The target is the cytochrome c-550-like protein of Trichodesmium erythraeum.

Target sequence: AVDSYVKRYLDAEIPVGIKLNKQGELKNFSAEDLSEGKQTFAKNCLNCHVGGANLVNPSVSLSLEKLKGATPPRDDLNNLVAFLRDPMIYDGSSYTLFCRQITENWMSQQEVENIAAFILRAAQKAPYWGVENVR

Starting minibinder sequence: SEFVELLDKLFEALENGDEEEIEKTAEEMEGVEFDKEELAYFAGHMQFEADTDNEDALDKADSLFEKVLNGELEPSAEVMSELISALIEAFQ

Here is the predicted structure of the unmutated complex.
């Protein structure tokens, strides 16, 4: 079933193209794929990233600008999936304790790609996604 | 912030169906000041969490959020009361 948020705010009536790599190739995700990603995001990420914002920890939001500014950048599917599989602090210098590693035993490649696609689409389309400095 | 803490409690109470906590928290929120970042946080959270066919409630709330955030409408207890009413309606 298609999630009402995905339908109403992410403009996903038909499959959407999500940036796959730094070259700008696109991979298509259906509204159903994005809905699965939202559901999994809500279970696992929402405690720290309500509406893509940052709470006290982590200190970095999920806005498109912040995703692009990470080292390595997190604004394409492959890099965001790599981050979810092996989380690092924003500058890439060490592991982070504030984001749970998503192992292959926990989620398949398709499942983790659906979360990443949801995050990237929300960062592009969702109103009020990634509000900074909410205390 | 006091606003964010109360808002988080309100969403939790709505999810649990705790009508007494909903009413208490909503009343407390109407007396608390907030800034534009906090209002945007409210808007994003409501949009994400509302799983409803009640598009009229969402349209009303979205319109109010936009007007306050763009400066057309001053934030007030009356505006907050309308937003909270729309939120509660959207969870029904």
């Amino acid at each position: 079933a298609v999630d009402s948020y995905v339908k109403r705010y992410l403009d996903a009536e038909i499959p959407v193209g999500i940036k796959l790599n730094k070259q700008g190739e696109l991979k298509n995700f259906s509204a159903e794929d994005l809905s699965e990603g939202k559901q999994t995001f809500a279970k696992n990420c929402l405690n720290c990233h309500v509406g893509g914002a940052n709470l006290v920890n982590p200190s970095v939001s999920l806005s498109l600008e912040k995703l692009k500014g990470a080292t390595p950048p997190r604004d394409d599917l492959n890099n965001l999936v790599a981050f979810l599989r092996d989380p690092m602090i924003y500058d890439g210098s060490s592991y982070t304790l504030f984001c749970r590693q998503i192992t292959e035993n926990w989620m398949s490649q398709q499942e983790v790609e659906n979360i990443a696609a949801f995050i990237l689409r929300a960062a592009q389309k969702a109103p009020y996604w990634g509000v900074e400095n909410v205390r | 912030s006091e606003f964010v803490e109360l808002l988080d409690k309100l969403f939790e109470a709505l999810e649990n169906g705790d009508e007494e906590e909903i009413e208490k928290t909503a009343e407390e929120m109407e007396g608390v000041e907030f800034d534009k970042e906090e209002l945007a946080y409210f808007a994003g959270h409501m949009q994400f969490e509302a799983d409803t066919d009640n598009e009229d409630a969402l349209d009303k709330a979205d319109s109010l959020f936009e007007k306050v955030l763009n400066g057309e409408l001053e934030p007030s207890a009356e505006v907050m009361s309308e937003l909270i009413s729309a939120l509660i309606e959207a969870f029904q």

All structures and binding effects described here were predicted by computation, not measured in a laboratory.

## Round 1

Gly44Ala + Gln47Leu + Glu55Asp gave what was predicted to be a worse binder than the starting design, which remained the parent. Ala44 rested against target Tyr128 and Asp55 paired with target Arg8, but position 47 lost target Tyr5. That loss may have outweighed the gains.

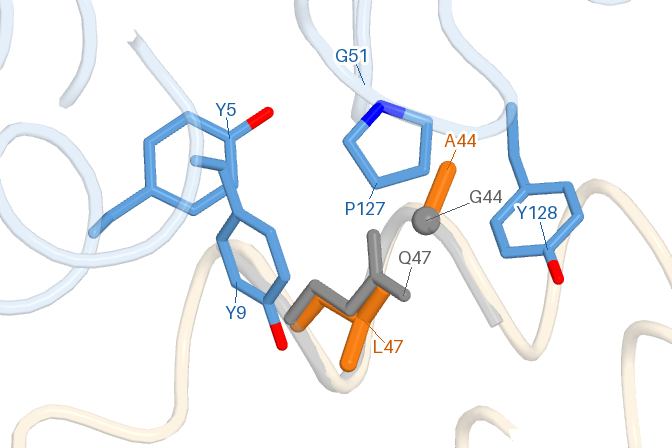
Gln47Leu and Gly44Ala near target Tyr5, Tyr9 and Tyr128, with old side chains gray, new ones orange and target residues blue. Throughout, dashed lines are the polar contacts of just the one model drawn; the discussion ignores those that don't recur across predictions.

## Round 2

For Ser1Asp + Val4Gln + His45Phe, the computed verdict was neutral for binding, and the parent stayed. Positions 1 and 4 largely let go of target Arg135, suggesting that those contacts mattered little. Phe45 lay against target Val50, as histidine had.

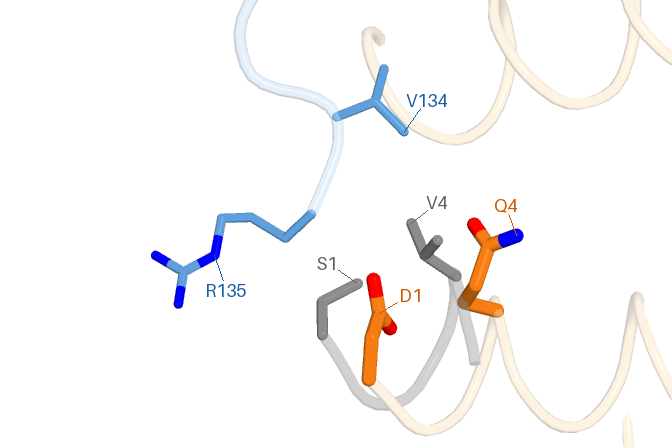
Val4Gln and Ser1Asp beside target Val134 and Arg135.

## Round 3

Val4Glu + Gln47Met + Leu58Met moved predicted binding downward and was discarded. Both methionines kept their predecessors' partners and added contacts, so their packing did not explain the decline. Elsewhere, binder Tyr41 lost target Val50.

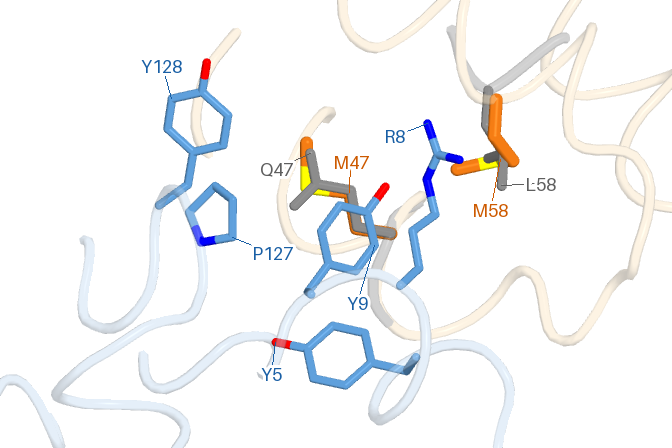
Gln47Met and Leu58Met among target Tyr5, Arg8, Tyr9 and Tyr128.

## Round 4

Our model suggested that Tyr41Leu + Leu58Val + Leu69Val greatly enhanced recognition of the target, and this design became the parent. Leu41 kept target Val134 but gave up Val50, while Val58 and Val69 still met target Arg8 and Tyr128, respectively. Binder Asp51 gained a hydrogen bond to target Ser4, and binder Glu55 a salt bridge to target Arg8. Smaller side chains may have let the helices settle more comfortably, although no edit was tested alone.

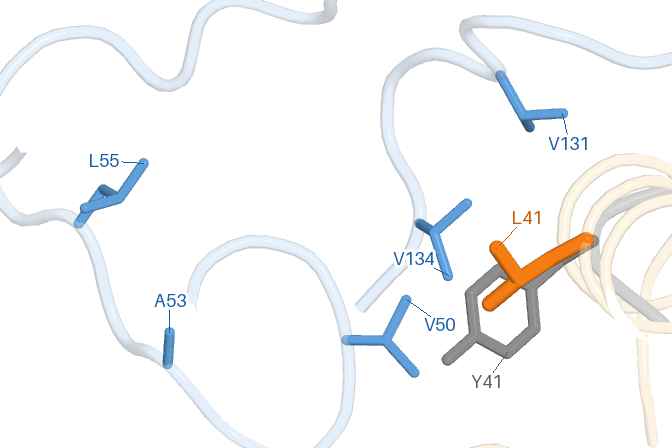
Tyr41Leu near target Val50, Leu55 and Val134.

## Round 5

Ala40Lys + Gly44Ala + Glu55Tyr probably made a worse binder, according to the prediction, and was dropped. Lys40 reached target Tyr128, but binder Gln47 lost that ring. Uncharged Tyr55 also forfeited the salt bridge to target Arg8, and either loss could have contributed.

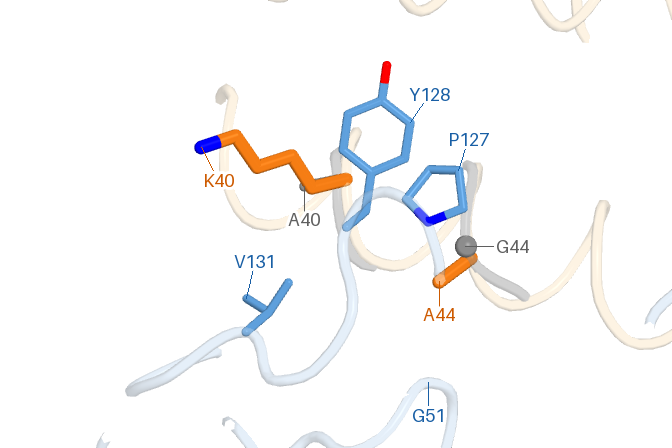
Ala40Lys and Gly44Ala beside target Pro127, Tyr128 and Val131.

## Round 6

Ala43Tyr + Gly44Trp + Ala50Tyr was computed to be strongly destabilizing for binding and was rejected. The binder could not be placed reliably, leaving its new contacts unknown. The parent's Ala43 and Gly44 lay close to target Tyr128, where large aromatic rings may have had no room.

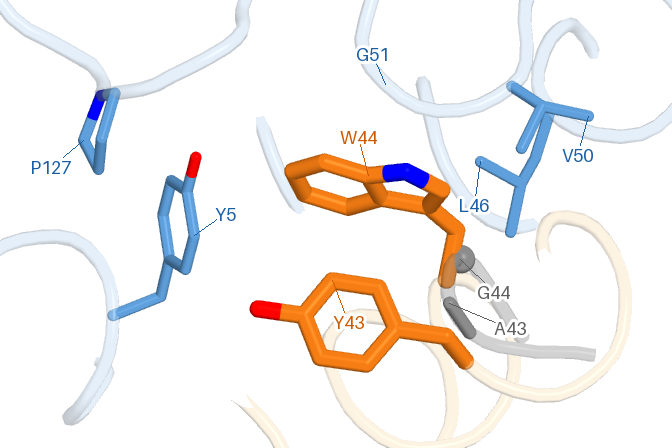
Gly44Trp and Ala43Tyr near target Tyr5, Val50 and Pro127, with the parent laid onto the new, uncertain pose.

## Round 7

Glu38Gln + Gly44Ala + Val58Leu moved predicted binding upward, and all three edits were carried forward. Gln38 formed a hydrogen bond to the backbone of target Arg135, which glutamate had only brushed. Ala44 added a methyl group against target Tyr128, and the restored Leu58 stayed on target Arg8. Ala44 had also appeared in two unsuccessful rounds, so it did not guarantee improvement.

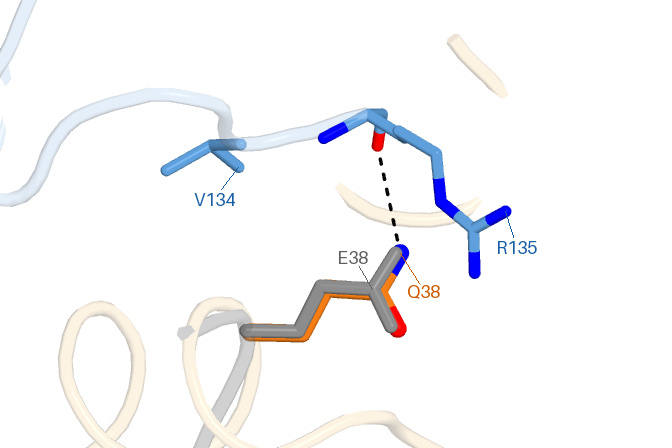
Glu38Gln beside target Val134 and Arg135.

## Round 8

Our model suggested that Glu37Tyr + Ala50Thr + Phe65Ala severely hindered recognition, so the parent stood. Tyr37 added contact with target Asn133, but position 50 lost its backbone hydrogen bond to target Ser4. Position 65 only grazed the target before and after. Removing its ring may instead have loosened the binder's own packing.

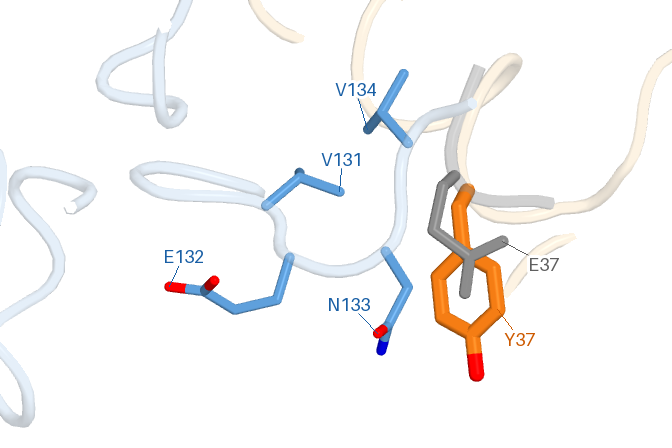
Glu37Tyr near target Val131 and Asn133.

## Round 9

Ala40Phe + Ala43Asn + Asp62Trp was expected to give a far worse binder and was set aside. Asp62 had formed a salt bridge with target Arg8 and a hydrogen bond with target Tyr9. Tryptophan exchanged these for packing against target Pro127 and Tyr128, while Asn43 lost its hold on the latter. The added aromatic surface apparently could not compensate.

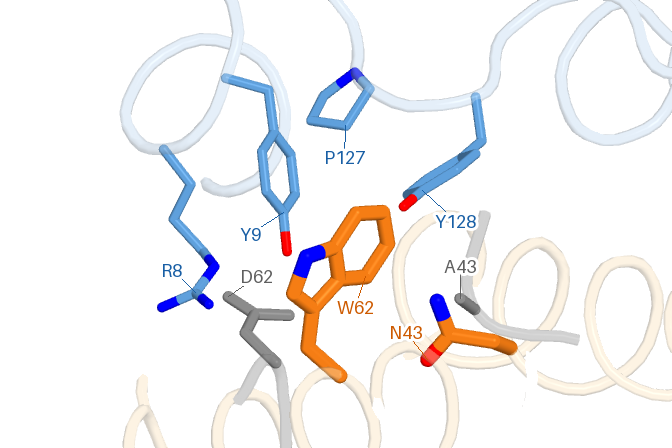
Asp62Trp and Ala43Asn among target Arg8, Tyr9, Pro127 and Tyr128.

## Round 10

For Asp8Leu + Glu66Ala + Met80Ile, the computed verdict was stabilizing for binding, making this the new parent. Asp8, in the binder's first helix, had lacked a steady partner, whereas Leu8 reached target Val50. This pairing of nonpolar side chains was a plausible source of the gain. Positions 66 and 80 had little or no target contact, but could have helped indirectly.

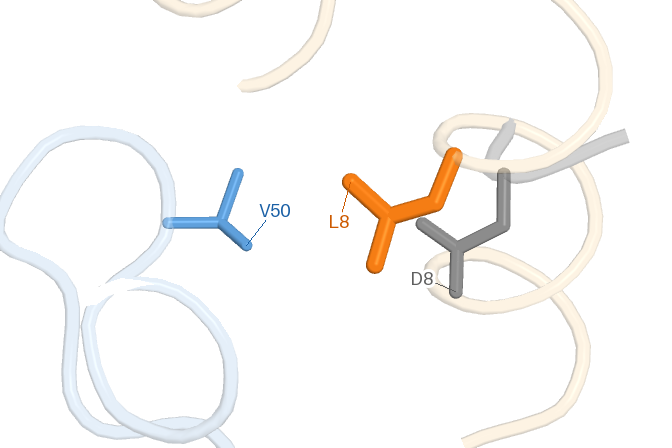
Asp8Leu beside target Val50.

## Round 11

Ala44Ser + Phe48Tyr + Asp59Trp left predicted binding about level and was not adopted. Ser44 still met target Tyr128. Tyr48 retained target Tyr5, Lys38, Phe41 and Leu46, although it lost Ala42 and Phe118. The salt bridges from binder positions 59 and 62 to target Arg8 both disappeared, suggesting that they were dispensable in this combination.

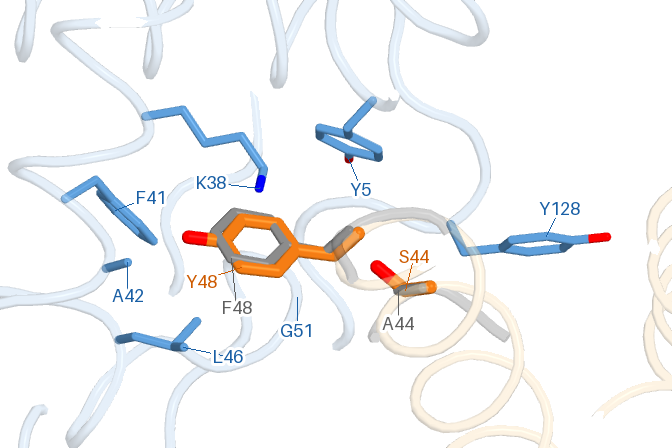
Phe48Tyr and Ala44Ser among target Tyr5, Phe41, Leu46 and Tyr128.

## Round 12

Our model suggested that Phe48Leu + Asp59Glu + Phe65Thr greatly hindered recognition, and the parent was kept. Leu48 no longer reached target Phe41, Ala42 or Phe118, Glu59 lost target Arg8, and Thr65 met target Tyr128. Since round 11 had tolerated losing the salt bridge, an underfilled pocket around position 48 seemed a likelier cause, as did removing Phe65.

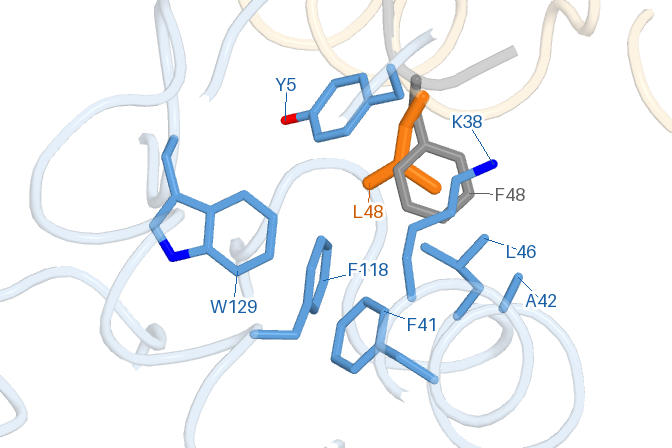
Phe48Leu among target Phe41, Ala42, Leu46 and Phe118.

## Round 13

Gln38Trp + Asp51Ser + Leu58Glu was predicted to make a much worse binder and was discarded. Trp38 kept the hydrogen bond to target Arg135 and Glu58 gained a salt bridge to target Arg8, neither explaining the fall. However, Ser51 lost the hydrogen bond to target Ser4, and binder Leu8 left target Val50, perhaps because the bulky tryptophan shifted the fit.

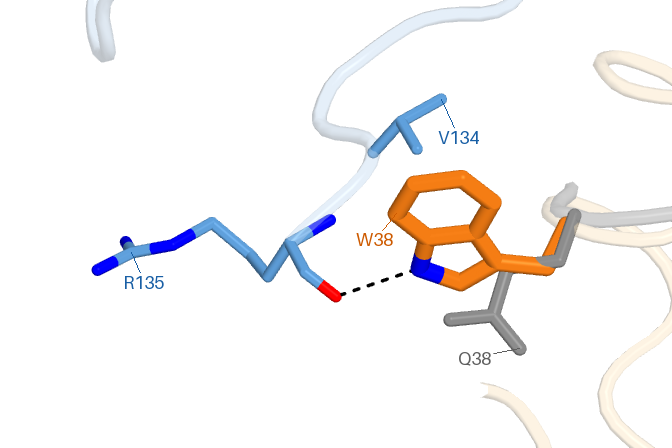
Gln38Trp beside target Val134 and Arg135.

## Round 14

Gln38Glu + Leu41Tyr + Val69Ile was modelled as strongly destabilizing for binding and was rejected. Glu38 traded a hydrogen bond for a salt bridge with target Arg135, and Ile69 stayed on target Tyr128. Tyr41 reached target Leu55, while binder Val4 and Leu8 lost target Leu55 and Val50, respectively. The larger ring may have displaced the first helix.

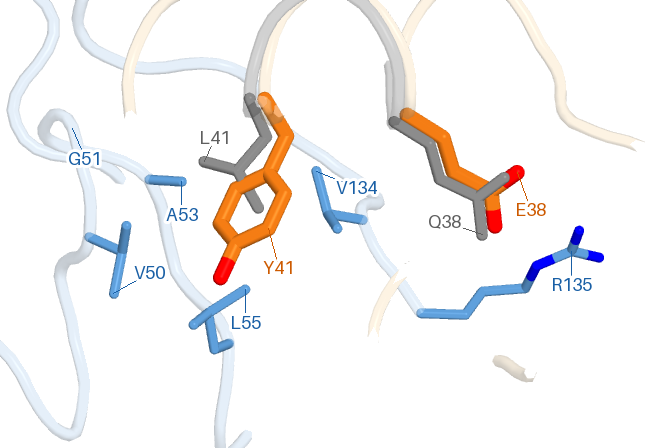
Leu41Tyr and Gln38Glu near target Val50, Leu55, Val134 and Arg135.

## Round 15

Leu41Tyr + Thr52Ser + Glu82Gln sent predicted binding sharply downward and was dropped. Ser52 only skimmed target Ser4, and Gln82 had no steady target partner. Tyr41 again reached target Leu55, and the same first-helix contacts vanished. This repetition with different companions strengthened the inference that tyrosine crowded the site.

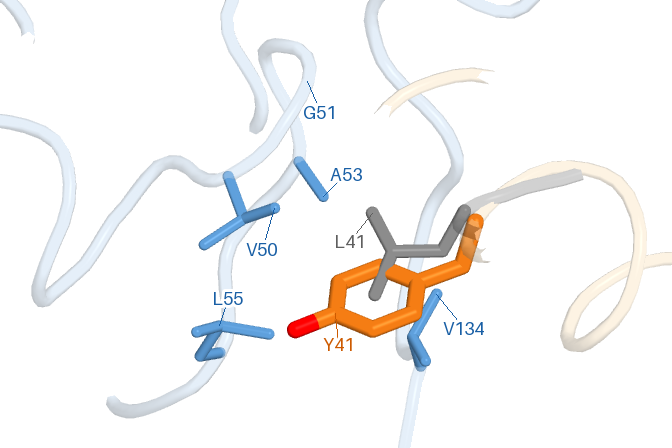
Leu41Tyr among target Val50, Leu55 and Val134.

## Round 16

Our model suggested that His45Leu + Asp51Leu + Leu58Trp severely hindered recognition, leaving the parent unchanged. Trp58 added a hydrogen bond to target Tyr9, but Leu45 lost target Leu46, and nonpolar Leu51 gave up the hydrogen bond to target Ser4. Binder Leu8 also left target Val50. Together, these losses may have outweighed the new bond.

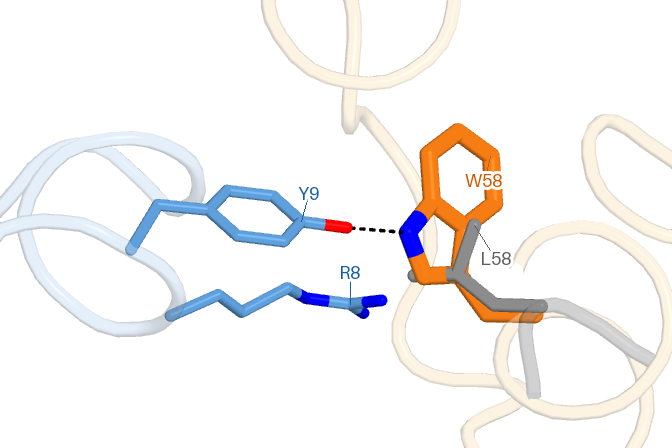
Leu58Trp beside target Arg8 and Tyr9.

## What the target wants

The best design came from round 10 and was predicted to bind far better than the start. It carried Asp8Leu + Glu38Gln + Tyr41Leu + Gly44Ala + Glu66Ala + Leu69Val + Met80Ile.

Final sequence: SEFVELLLKLFEALENGDEEEIEKTAEEMEGVEFDKEQLALFAAHMQFEADTDNEDALDKADSLFAKVVNGELEPSAEVISELISALIEAFQ

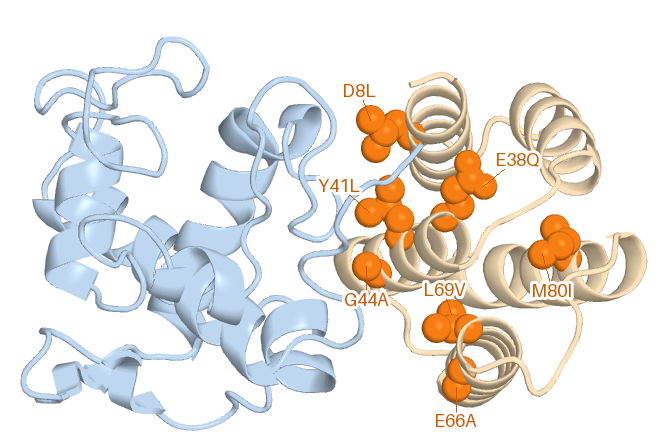
The final complex, with the target pale blue, the binder pale orange and side chains that differ from the start as orange spheres.

The predictions favor an interface built on the binder's third helix, with an aromatic ring at 48 in the pocket lined by target Tyr5, Phe41 and Leu46. They favor small side chains at 40, 43 and 44 beside target Tyr128, and glutamine at 47 against target Tyr5 and Tyr9. Leucines at 8 and 41 suit the nonpolar surface around target Val50, and valine at 69 suits target Tyr128.

Polar contacts complete the favored arrangement: binder Gln38 bonds to target Arg135, and binder Asp51 to target Ser4. Binder Leu58, Asp59 and Asp62 surround target Arg8, although the salt bridges were not always needed.

Because edits came in groups, the cautions remain inferences. The predictions disfavor tyrosine at 41, bulky rings at 43 and 44, leucine at 48, tryptophan at 38, 58 or 62, and removal of Phe65. Above all, they discourage enlarging a side chain for a new contact at its neighbors' expense.